The target is the bacterial toxin HicA: MTEKILGQMRREPTNVRFSALLKVCTQYFGEPRRSGTSHAVFKTPWPGDPRVNIQNDNGKAKAYQVRQVLQAIEKLTESQHAR

The starting binder is a nanobody: QVQLQESGGGLVQPGGSLRLSCAASGSTFDRNLYGWYRQPPGKQREWVATIAPVGYAVYADSVKGRFAISRDNAKNTVYLQMNDLKPEDTAVYYCNASSGWRESWGQGTQVTVSS

The two are predicted to dock like this:
């Protein structure tokens, strides 16, 4: 399930549902802080960038945030592979 | 509300090893990031390592290759294996549990690396 969503994020970052992105981010980074009616902010294991902040845009995620989430997951995964 | 208890600190010679433990209680262990921070004498607290809920770890550059963070979800415990210790690793080490809206700290455990 998560691997299919990651594939869609890579192939079509402009066509990712907010609910799907929220599930992926929660699995990798834990419980978000919900800010406002349409924002979710996650802690990352590192200080600074990339950040994991996502917004609901009429049911879809914003493409640049999808790309930021992919960068964050790749950074996390690369740290694991070096071990 | 997560409660954290650190243990395993002590005095060690340069080049030695220590394993720190952090027992977590009072909340859902699996949904938090866990990290280790340290405060060297006379300096501000600095980040050491963090382990994500998915089990992947990230390290500060100064400890990469020498320290390893891990988590045991069955025991609700986080570990920091510290190898090849150096005098500059001397600090009070703190366990941290965090999410997007909550953060908890342990009381700290002293690590002293001295010849």
């Amino acid at each position: 399930m998560t691997e299919k969503i990651l594939g869609q994020m890579r192939r079509e970052p402009t066509n990712v549902r907010f609910s799907a992105l929220l599930k992926v981010c929660t699995q990798y980074f834990g419980e978000p802080r919900r800010s406002g009616t349409s924002h979710a902010v996650f802690k990352t294991p590192w200080p600074g960038d990339p950040r994991v902040n996502i917004q609901n845009d009429n049911g879809k995620a914003k493409a640049y945030q999808v790309r930021q989430v992919l960068q964050a997951i790749e950074k996390l995964t690369e740290s694991q592979h070096a071990r | 509300q997560v409660q954290l208890q650190e243990s395993g600190g002590g005095l060690v010679q340069p080049g030695g090893s220590l394993r720190l433990s952090c027992a977590a209680s009072g909340s859902t262990f699996d949904r938090n990031l866990y990290g280790w921070y340290r405060q060297p004498p006379g300096k501000q607290r600095e980040w050491v390592a963090t382990i994500a809920p998915v089990g992947y770890a990230v390290y500060a550059d100064s400890v990469k290759g020498r320290f390893a963070i891990s988590r045991d979800n069955a025991k609700n415990t986080v570990y920091l294996q510290m190898n090849d210790l150096k005098p500059e690793d001397t600090a009070v080490y703190y366990c941290n549990a965090s999410s997007g809206w909550r953060e908890s700290w342990g009381q700290g455990t002293q690590v002293t690396v001295s010849s």

The site on HicA includes two helical patches, Gln27 to Phe29 and Leu76 to Thr77, along with Gln80, the loop around Glu31 and the loop from Lys43 to Trp46. The nanobody's CDR2 lies against the helical patches and Pro45, while CDR1 and CDR3 meet Glu31 and Lys43. Numbering runs sequentially along each chain and follows no antibody scheme.

All structures and binding effects described here are computed, not measured. Each variant is built on the running best and compared with it.

With isoleucine in place of Ser99 in CDR3, the predicted binding outlook is negative. The serine only grazes the target's Glu31 and Lys43, and the variant yields no reliable pose. A branched hydrocarbon may be a poor neighbour for these charged groups. The starting design remains the running best.

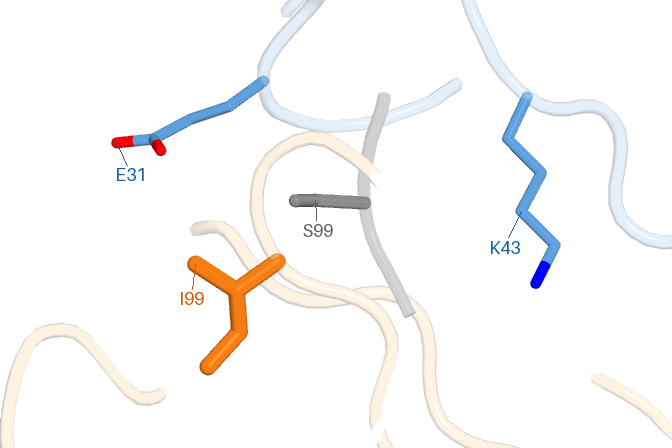
Isoleucine in place of Ser99, near target Glu31 and Lys43, with the old side chain in gray, the new one in orange and target residues in blue. Each close-up shows one of several predicted models, with close polar atoms joined by dashes; the text counts only contacts that most of the models share.

With isoleucine in place of Gly55 in CDR2, binding is predicted to be reduced. The glycine scarcely reaches the target's Gln80, and the variant cannot be placed with confidence. Glycine allows backbone angles that isoleucine resists, so the cost may lie in the loop's shape. The mutation is dropped.

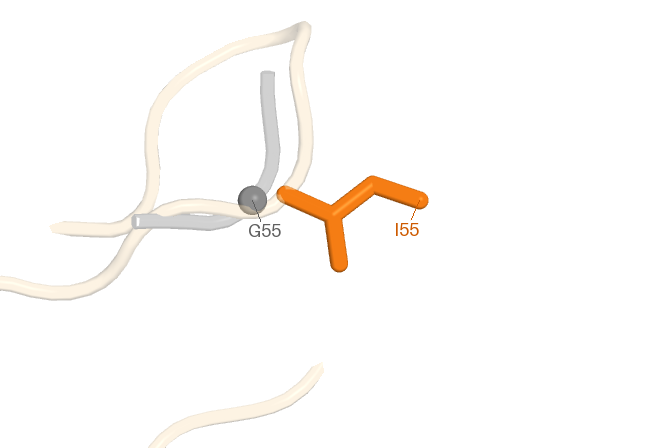
Isoleucine in place of Gly55, with no target residue close enough to be drawn.

If asparagine goes in place of Gly55, the running best is expected to be roughly matched. Asparagine also just brushes the target's Gln80, while binder Val54 gains contact with target Gln27, and binder Tyr56 with target Tyr28. Asparagine adopts glycine-like backbone angles more readily than isoleucine, which could explain why it is tolerated. With no clear gain, glycine stays.

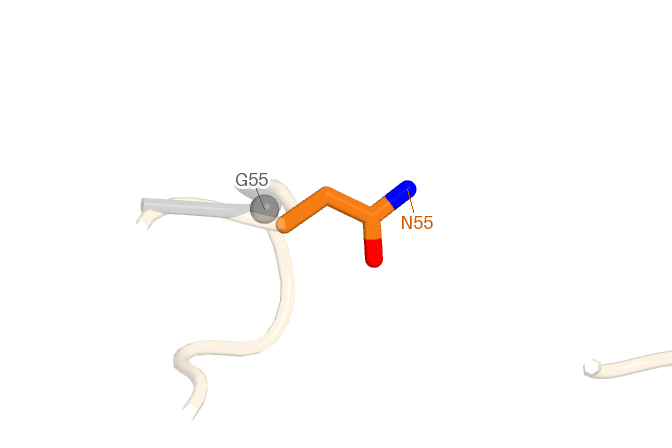
Asparagine in place of Gly55, with no target residue close enough to be drawn.

In this binder, aspartate in place of Ser99 reduces predicted binding. The serine's faint contacts give way to an uncertain pose. Although the target's Lys43 is nearby, so is its Glu31, which may repel an added negative charge. Serine is retained.

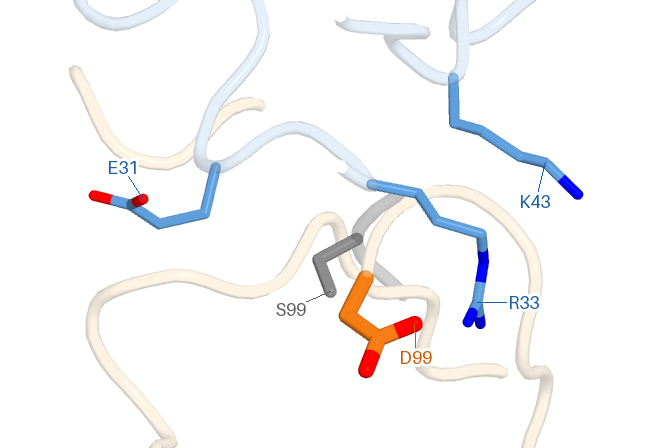
Aspartate in place of Ser99, near target Glu31, Arg33 and Lys43.

Isoleucines in place of both Tyr56 and Val58 in CDR2 make a poorer predicted binder. The tyrosine rests on the target's Leu76, Thr77 and Gln80, and the valine on its Pro45 and Trp46. The variant has no dependable pose. Losing the broad aromatic ring could be responsible, as could lengthening the valine, and neither mutation is kept.

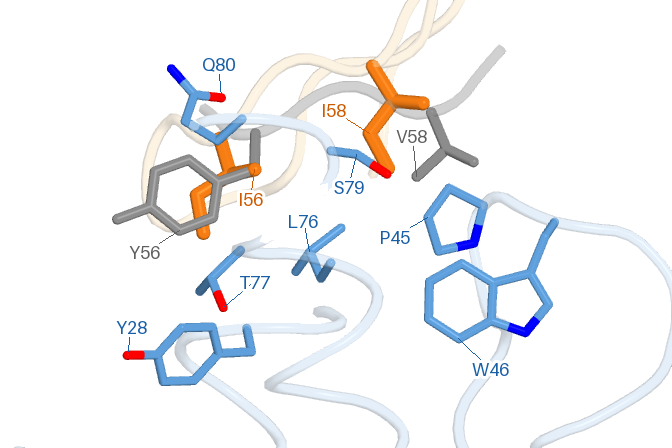
Isoleucines in place of Tyr56 and Val58, with target residues including Pro45, Trp46, Leu76, Thr77 and Gln80.

Next comes leucine in place of Val54 in CDR2, and modelled binding is greatly enhanced. Valine touches only the target's Tyr28, whereas leucine lies against both Gln27 and Tyr28. Its extra reach plausibly covers this helical patch better. Elsewhere, binder Tyr56 gains contact with target Tyr28, and binder Trp101 with target Val41, including a hydrogen bond to its backbone. Binder Arg31 stops packing against target Glu31. This variant becomes the running best.

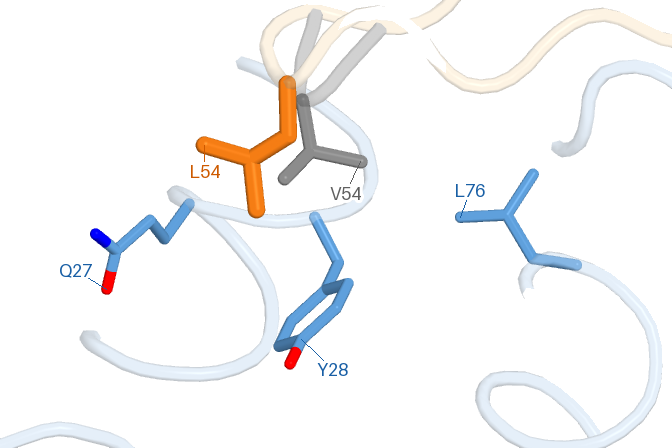
Leucine in place of Val54, near target Gln27, Tyr28 and Leu76.

For tyrosine in place of Val58, the predicted outlook is strongly negative. In the running best, valine sits on the target's Pro45, and tyrosine extends to Trp46 and Ser79 as well. However, binder Trp101 loses its hydrogen bond to target Val41 and its contacts with Phe42 and Lys43. The large ring may shift the whole nanobody, so that a local gain costs contacts elsewhere. Valine stays.

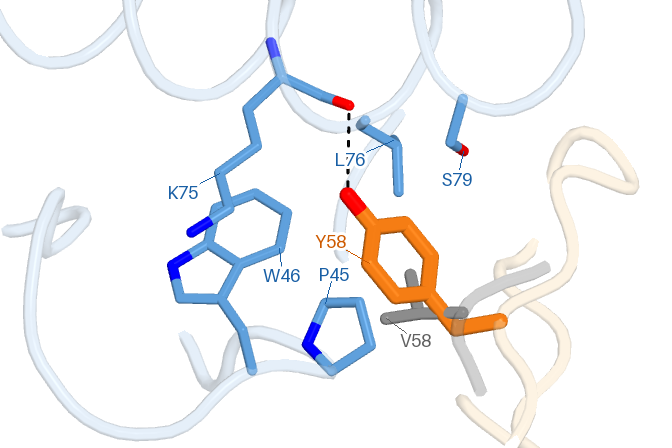
Tyrosine in place of Val58, with target residues including Pro45, Trp46 and Ser79.

With isoleucine in place of Leu33 in CDR1, binding is expected to fall sharply. Leucine leans on the target's Lys43, while the variant has no trustworthy pose. The two side chains are the same size, so isoleucine's branching next to the backbone may be what fits less well. Leucine is kept.

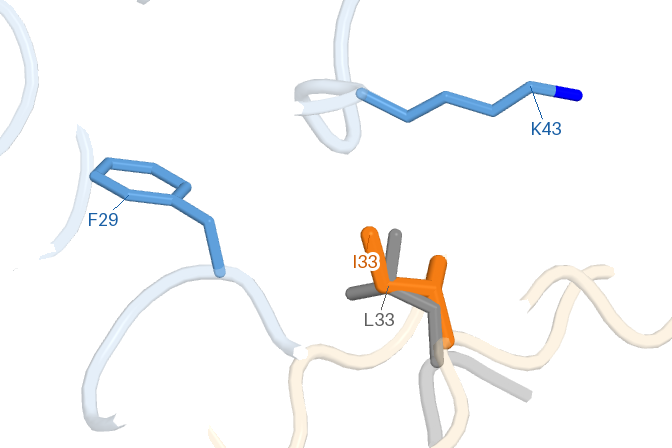
Isoleucine in place of Leu33, near target Phe29 and Lys43.

If asparagine goes in place of Ser99, the running best is predicted to be outperformed. Serine hardly meets the target's Glu31, but asparagine packs against it. Binder Arg31 gains packing and a backbone-to-backbone hydrogen bond with the same glutamate, and binder Leu33 gains contact with target Thr44, although binder Trp101 lets go of target Val41 and Phe42. A neutral, polar amide seems to suit this spot better than isoleucine or aspartate, though those were tried on the starting design. Asn99 joins Leu54 in the running best.

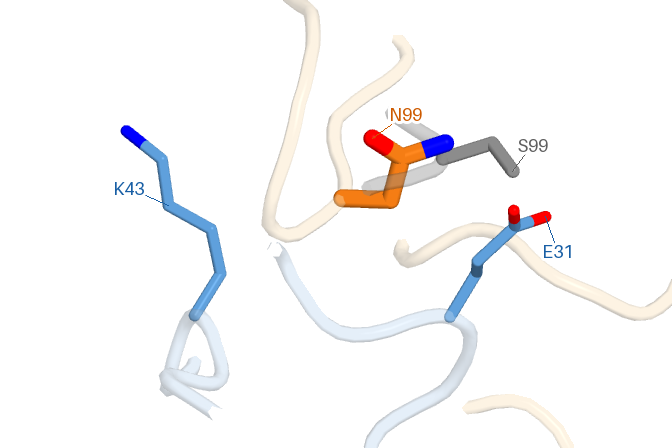
Asparagine in place of Ser99, near target Glu31 and Lys43.

In this binder, proline in place of Gly100 in CDR3 greatly reduces predicted binding. The glycine's backbone forms a hydrogen bond with that of target Glu31. Proline loses this bond and rests instead on the target's Pro32, Arg33, Phe42 and Lys43. Binder Leu33, Pro53 and Asn99 also lose contacts, with target Phe29, Tyr28 and Glu31 respectively. Added bulk probably disturbs the close approach of the backbones, and proline also has no amide hydrogen to donate. Glycine stays.

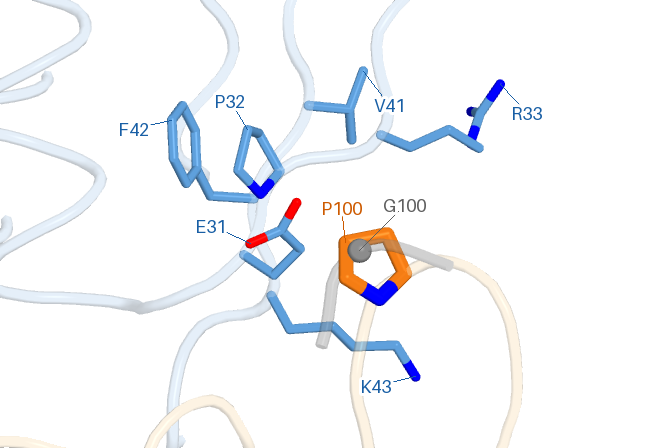
Proline in place of Gly100, with target residues including Glu31, Pro32, Arg33, Phe42 and Lys43.

Alanine in place of Gly100, together with phenylalanine in place of Trp101, gives a poorer predicted binder. Alanine contacts the target's Pro32, Arg33 and Phe42, but the backbone bond to Glu31 is again missing. Phenylalanine keeps the tryptophan's contact with target Arg33 and adds Glu31. Binder Ser98 and Glu103 pick up target Lys43, the latter through a salt bridge, while binder Leu33 loses target Phe29. The result fits a preference for glycine at position 100, although the two mutations cannot be separated. Both are dropped.

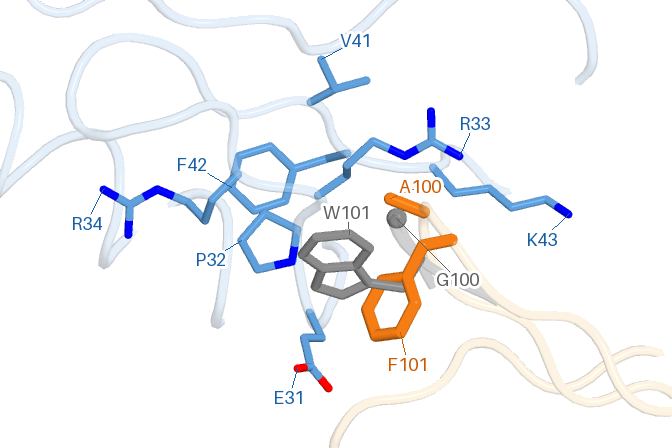
Alanine in place of Gly100 and phenylalanine in place of Trp101, with target residues including Glu31, Pro32, Arg33 and Phe42.

Now lysine in place of Arg31 in CDR1 is paired with serine in place of Trp101, and computed binding is enhanced. Lysine keeps the backbone hydrogen bond with target Glu31 but gives up the arginine's salt bridge and packing. Serine only skims the target's Pro32 and Arg33, where tryptophan lay against Arg33. These reduced contacts do not explain the gain, and neither mutation can be credited alone. Both enter the running best.

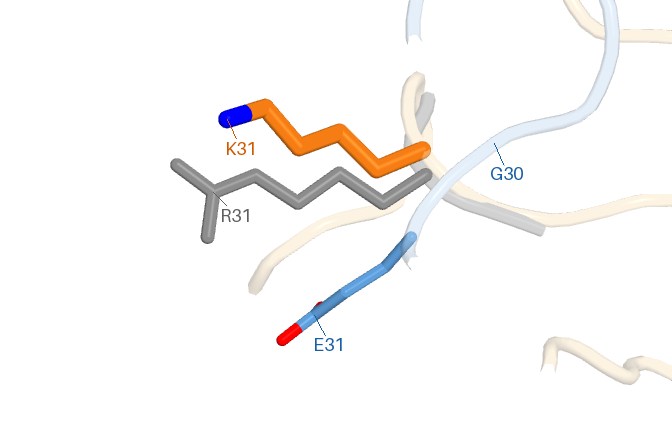
Lysine in place of Arg31, near target Gly30 and Glu31.

With isoleucine in place of Leu33 and phenylalanine in place of Tyr56, the predicted outlook is negative. Isoleucine keeps the leucine's contacts with target Phe29, Lys43 and Thr44 and adds Pro45. Phenylalanine, like tyrosine, covers target Tyr28, Leu76, Thr77 and Gln80. Binder Trp47 gains contact with target Pro47, and binder Thr50 a hydrogen bond to the backbone of target Pro45. The contacts offer no reason for the decline. Isoleucine has already fared badly alone, so the missing tyrosine hydroxyl need not be the cause. Neither mutation is kept.

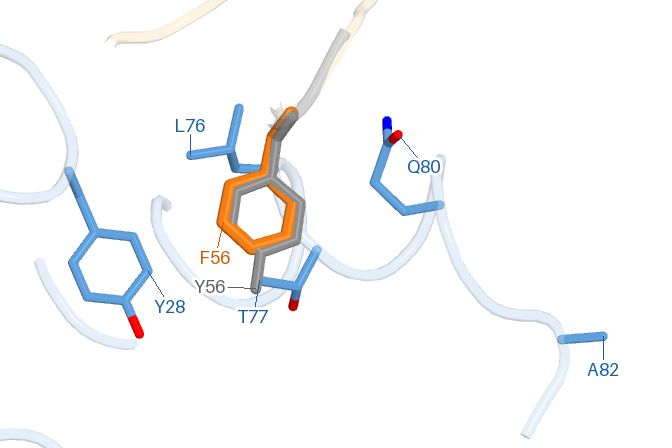
Phenylalanine in place of Tyr56, with target residues including Tyr28, Leu76, Thr77 and Gln80.

With threonine in place of Pro53 in CDR2, binding is predicted to weaken. Proline sits against the target's Tyr28 and Phe29, and threonine trades this for hydrogen bonds to the backbone of Gln27 and Tyr28. Those bonds apparently do not make up for a compact ring that fits the aromatic residues and stiffens the loop. Proline stays.

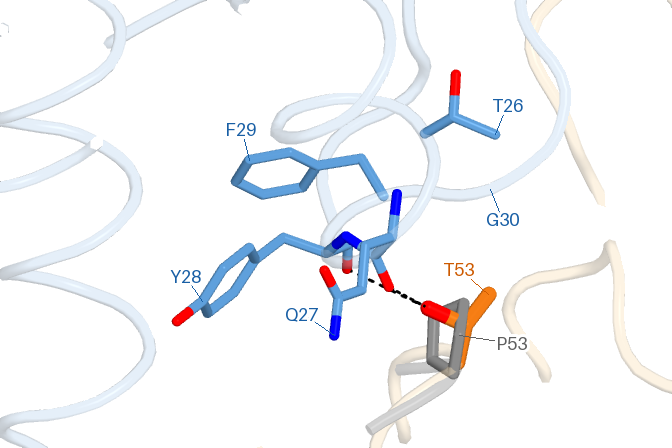
Threonine in place of Pro53, with target residues including Gln27, Tyr28 and Phe29.

If leucine goes in place of Pro53, the running best is expected to remain by far the better binder. Leucine keeps the target's Phe29 but exchanges Tyr28 for Gly30. Binder Trp47, Thr50 and Val58 gain contacts along target Pro45 to Pro47, without rescuing the variant. With the threonine result, this suggests that proline's shape matters beyond its being nonpolar. The mutation is dropped.

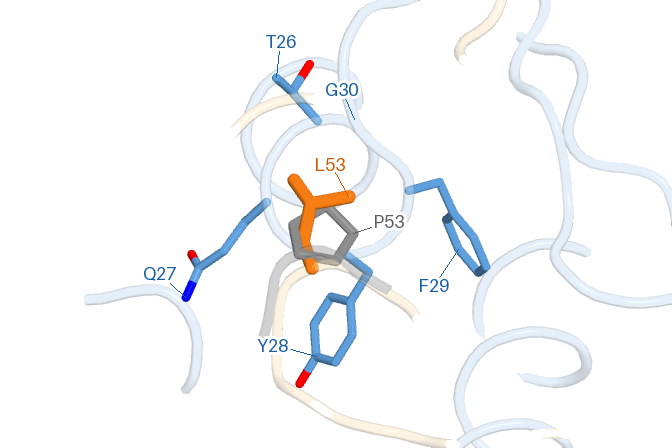
Leucine in place of Pro53, with target residues including Tyr28, Phe29 and Gly30.

In this binder, phenylalanine in place of Leu54 sharply reduces predicted binding. Both side chains touch the target's Gln27 and Tyr28, so the contacts alone do not account for it. One reading is that valine is too short for this patch and phenylalanine too large or rigid. Leucine is retained.

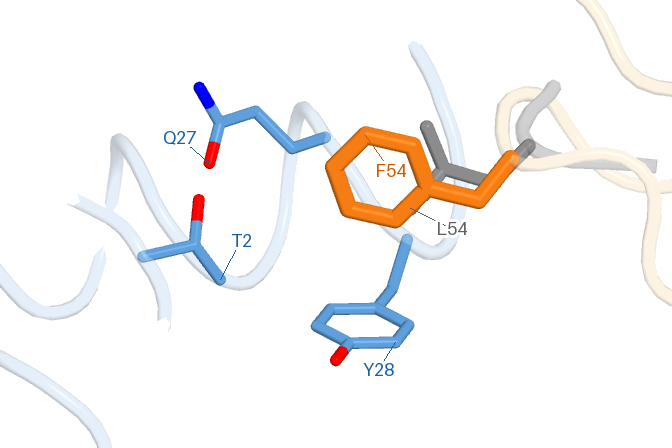
Phenylalanine in place of Leu54, near target Thr2, Gln27 and Tyr28.

Glutamine in place of Gly55, with tryptophan in place of Tyr56, makes a much poorer predicted binder. Neither glycine nor glutamine holds a lasting contact with the target. Tryptophan keeps target Leu76, Thr77 and Gln80 but loses Tyr28, while binder Leu33 gains target Pro45. The larger ring may sit badly between the helical patches, or glutamine may strain the loop. Neither is carried forward.

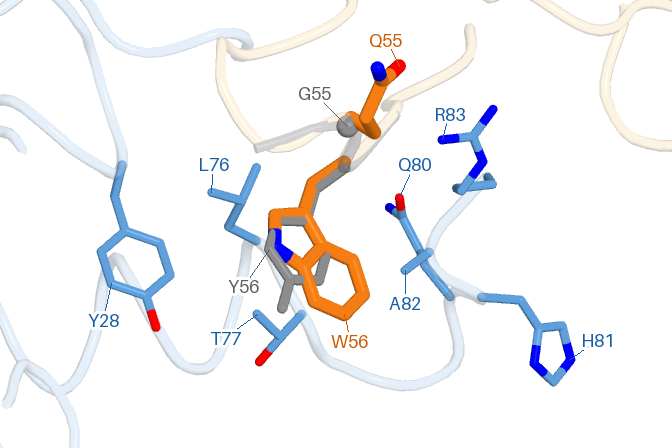
Glutamine in place of Gly55 and tryptophan in place of Tyr56, with target residues including Tyr28, Leu76, Thr77 and Gln80.

The best design overall carries Lys31, Leu54, Asn99 and Ser101. It is predicted to bind far better than the starting nanobody, and its interface is modelled with confidence.

Its sequence is: QVQLQESGGGLVQPGGSLRLSCAASGSTFDKNLYGWYRQPPGKQREWVATIAPLGYAVYADSVKGRFAISRDNAKNTVYLQMNDLKPEDTAVYYCNASNGSRESWGQGTQVTVSS

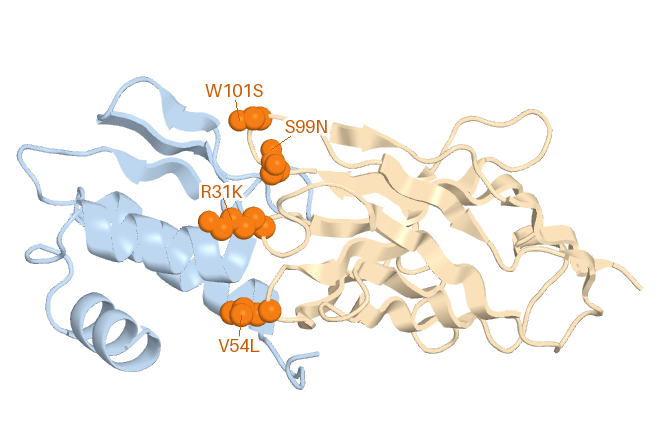
The whole final complex, with the target in pale blue, the binder in pale orange and the side chains that differ from the start as orange spheres.

Against HicA, the predictions favor a closely fitted, largely nonpolar CDR2. The binder's compact Pro53 sits on target Tyr28 and Phe29, and its medium-sized aliphatic Leu54 on Gln27 and Tyr28. Binder Tyr56 spans target Tyr28, Leu76, Thr77 and Gln80, though its replacements were only tried in pairs. Around these, the binder's small Thr50 and Val58 rest on target Pro45, its Ala52 meets Leu76, and the backbone of its Ala57 bonds to Gln80. In CDR1, leucine is favored at position 33, against target Phe29, Lys43 and Thr44.

At the target's Glu31, the predictions favor backbone hydrogen bonds from binder positions 31 and 100, with glycine at 100 and a neutral amide at 99. The salt bridge from position 31 and the large ring at 101 appear dispensable, at least when replaced together by lysine and serine.

The predictions argue against aromatic bulk at binder positions 54 and 58, isoleucine at 33, 55 or 99, a negative charge at 99, and replacing Pro53 or Gly100. Several variants add contacts and still fare worse, so a new contact seems most useful when it leaves the surrounding fit intact.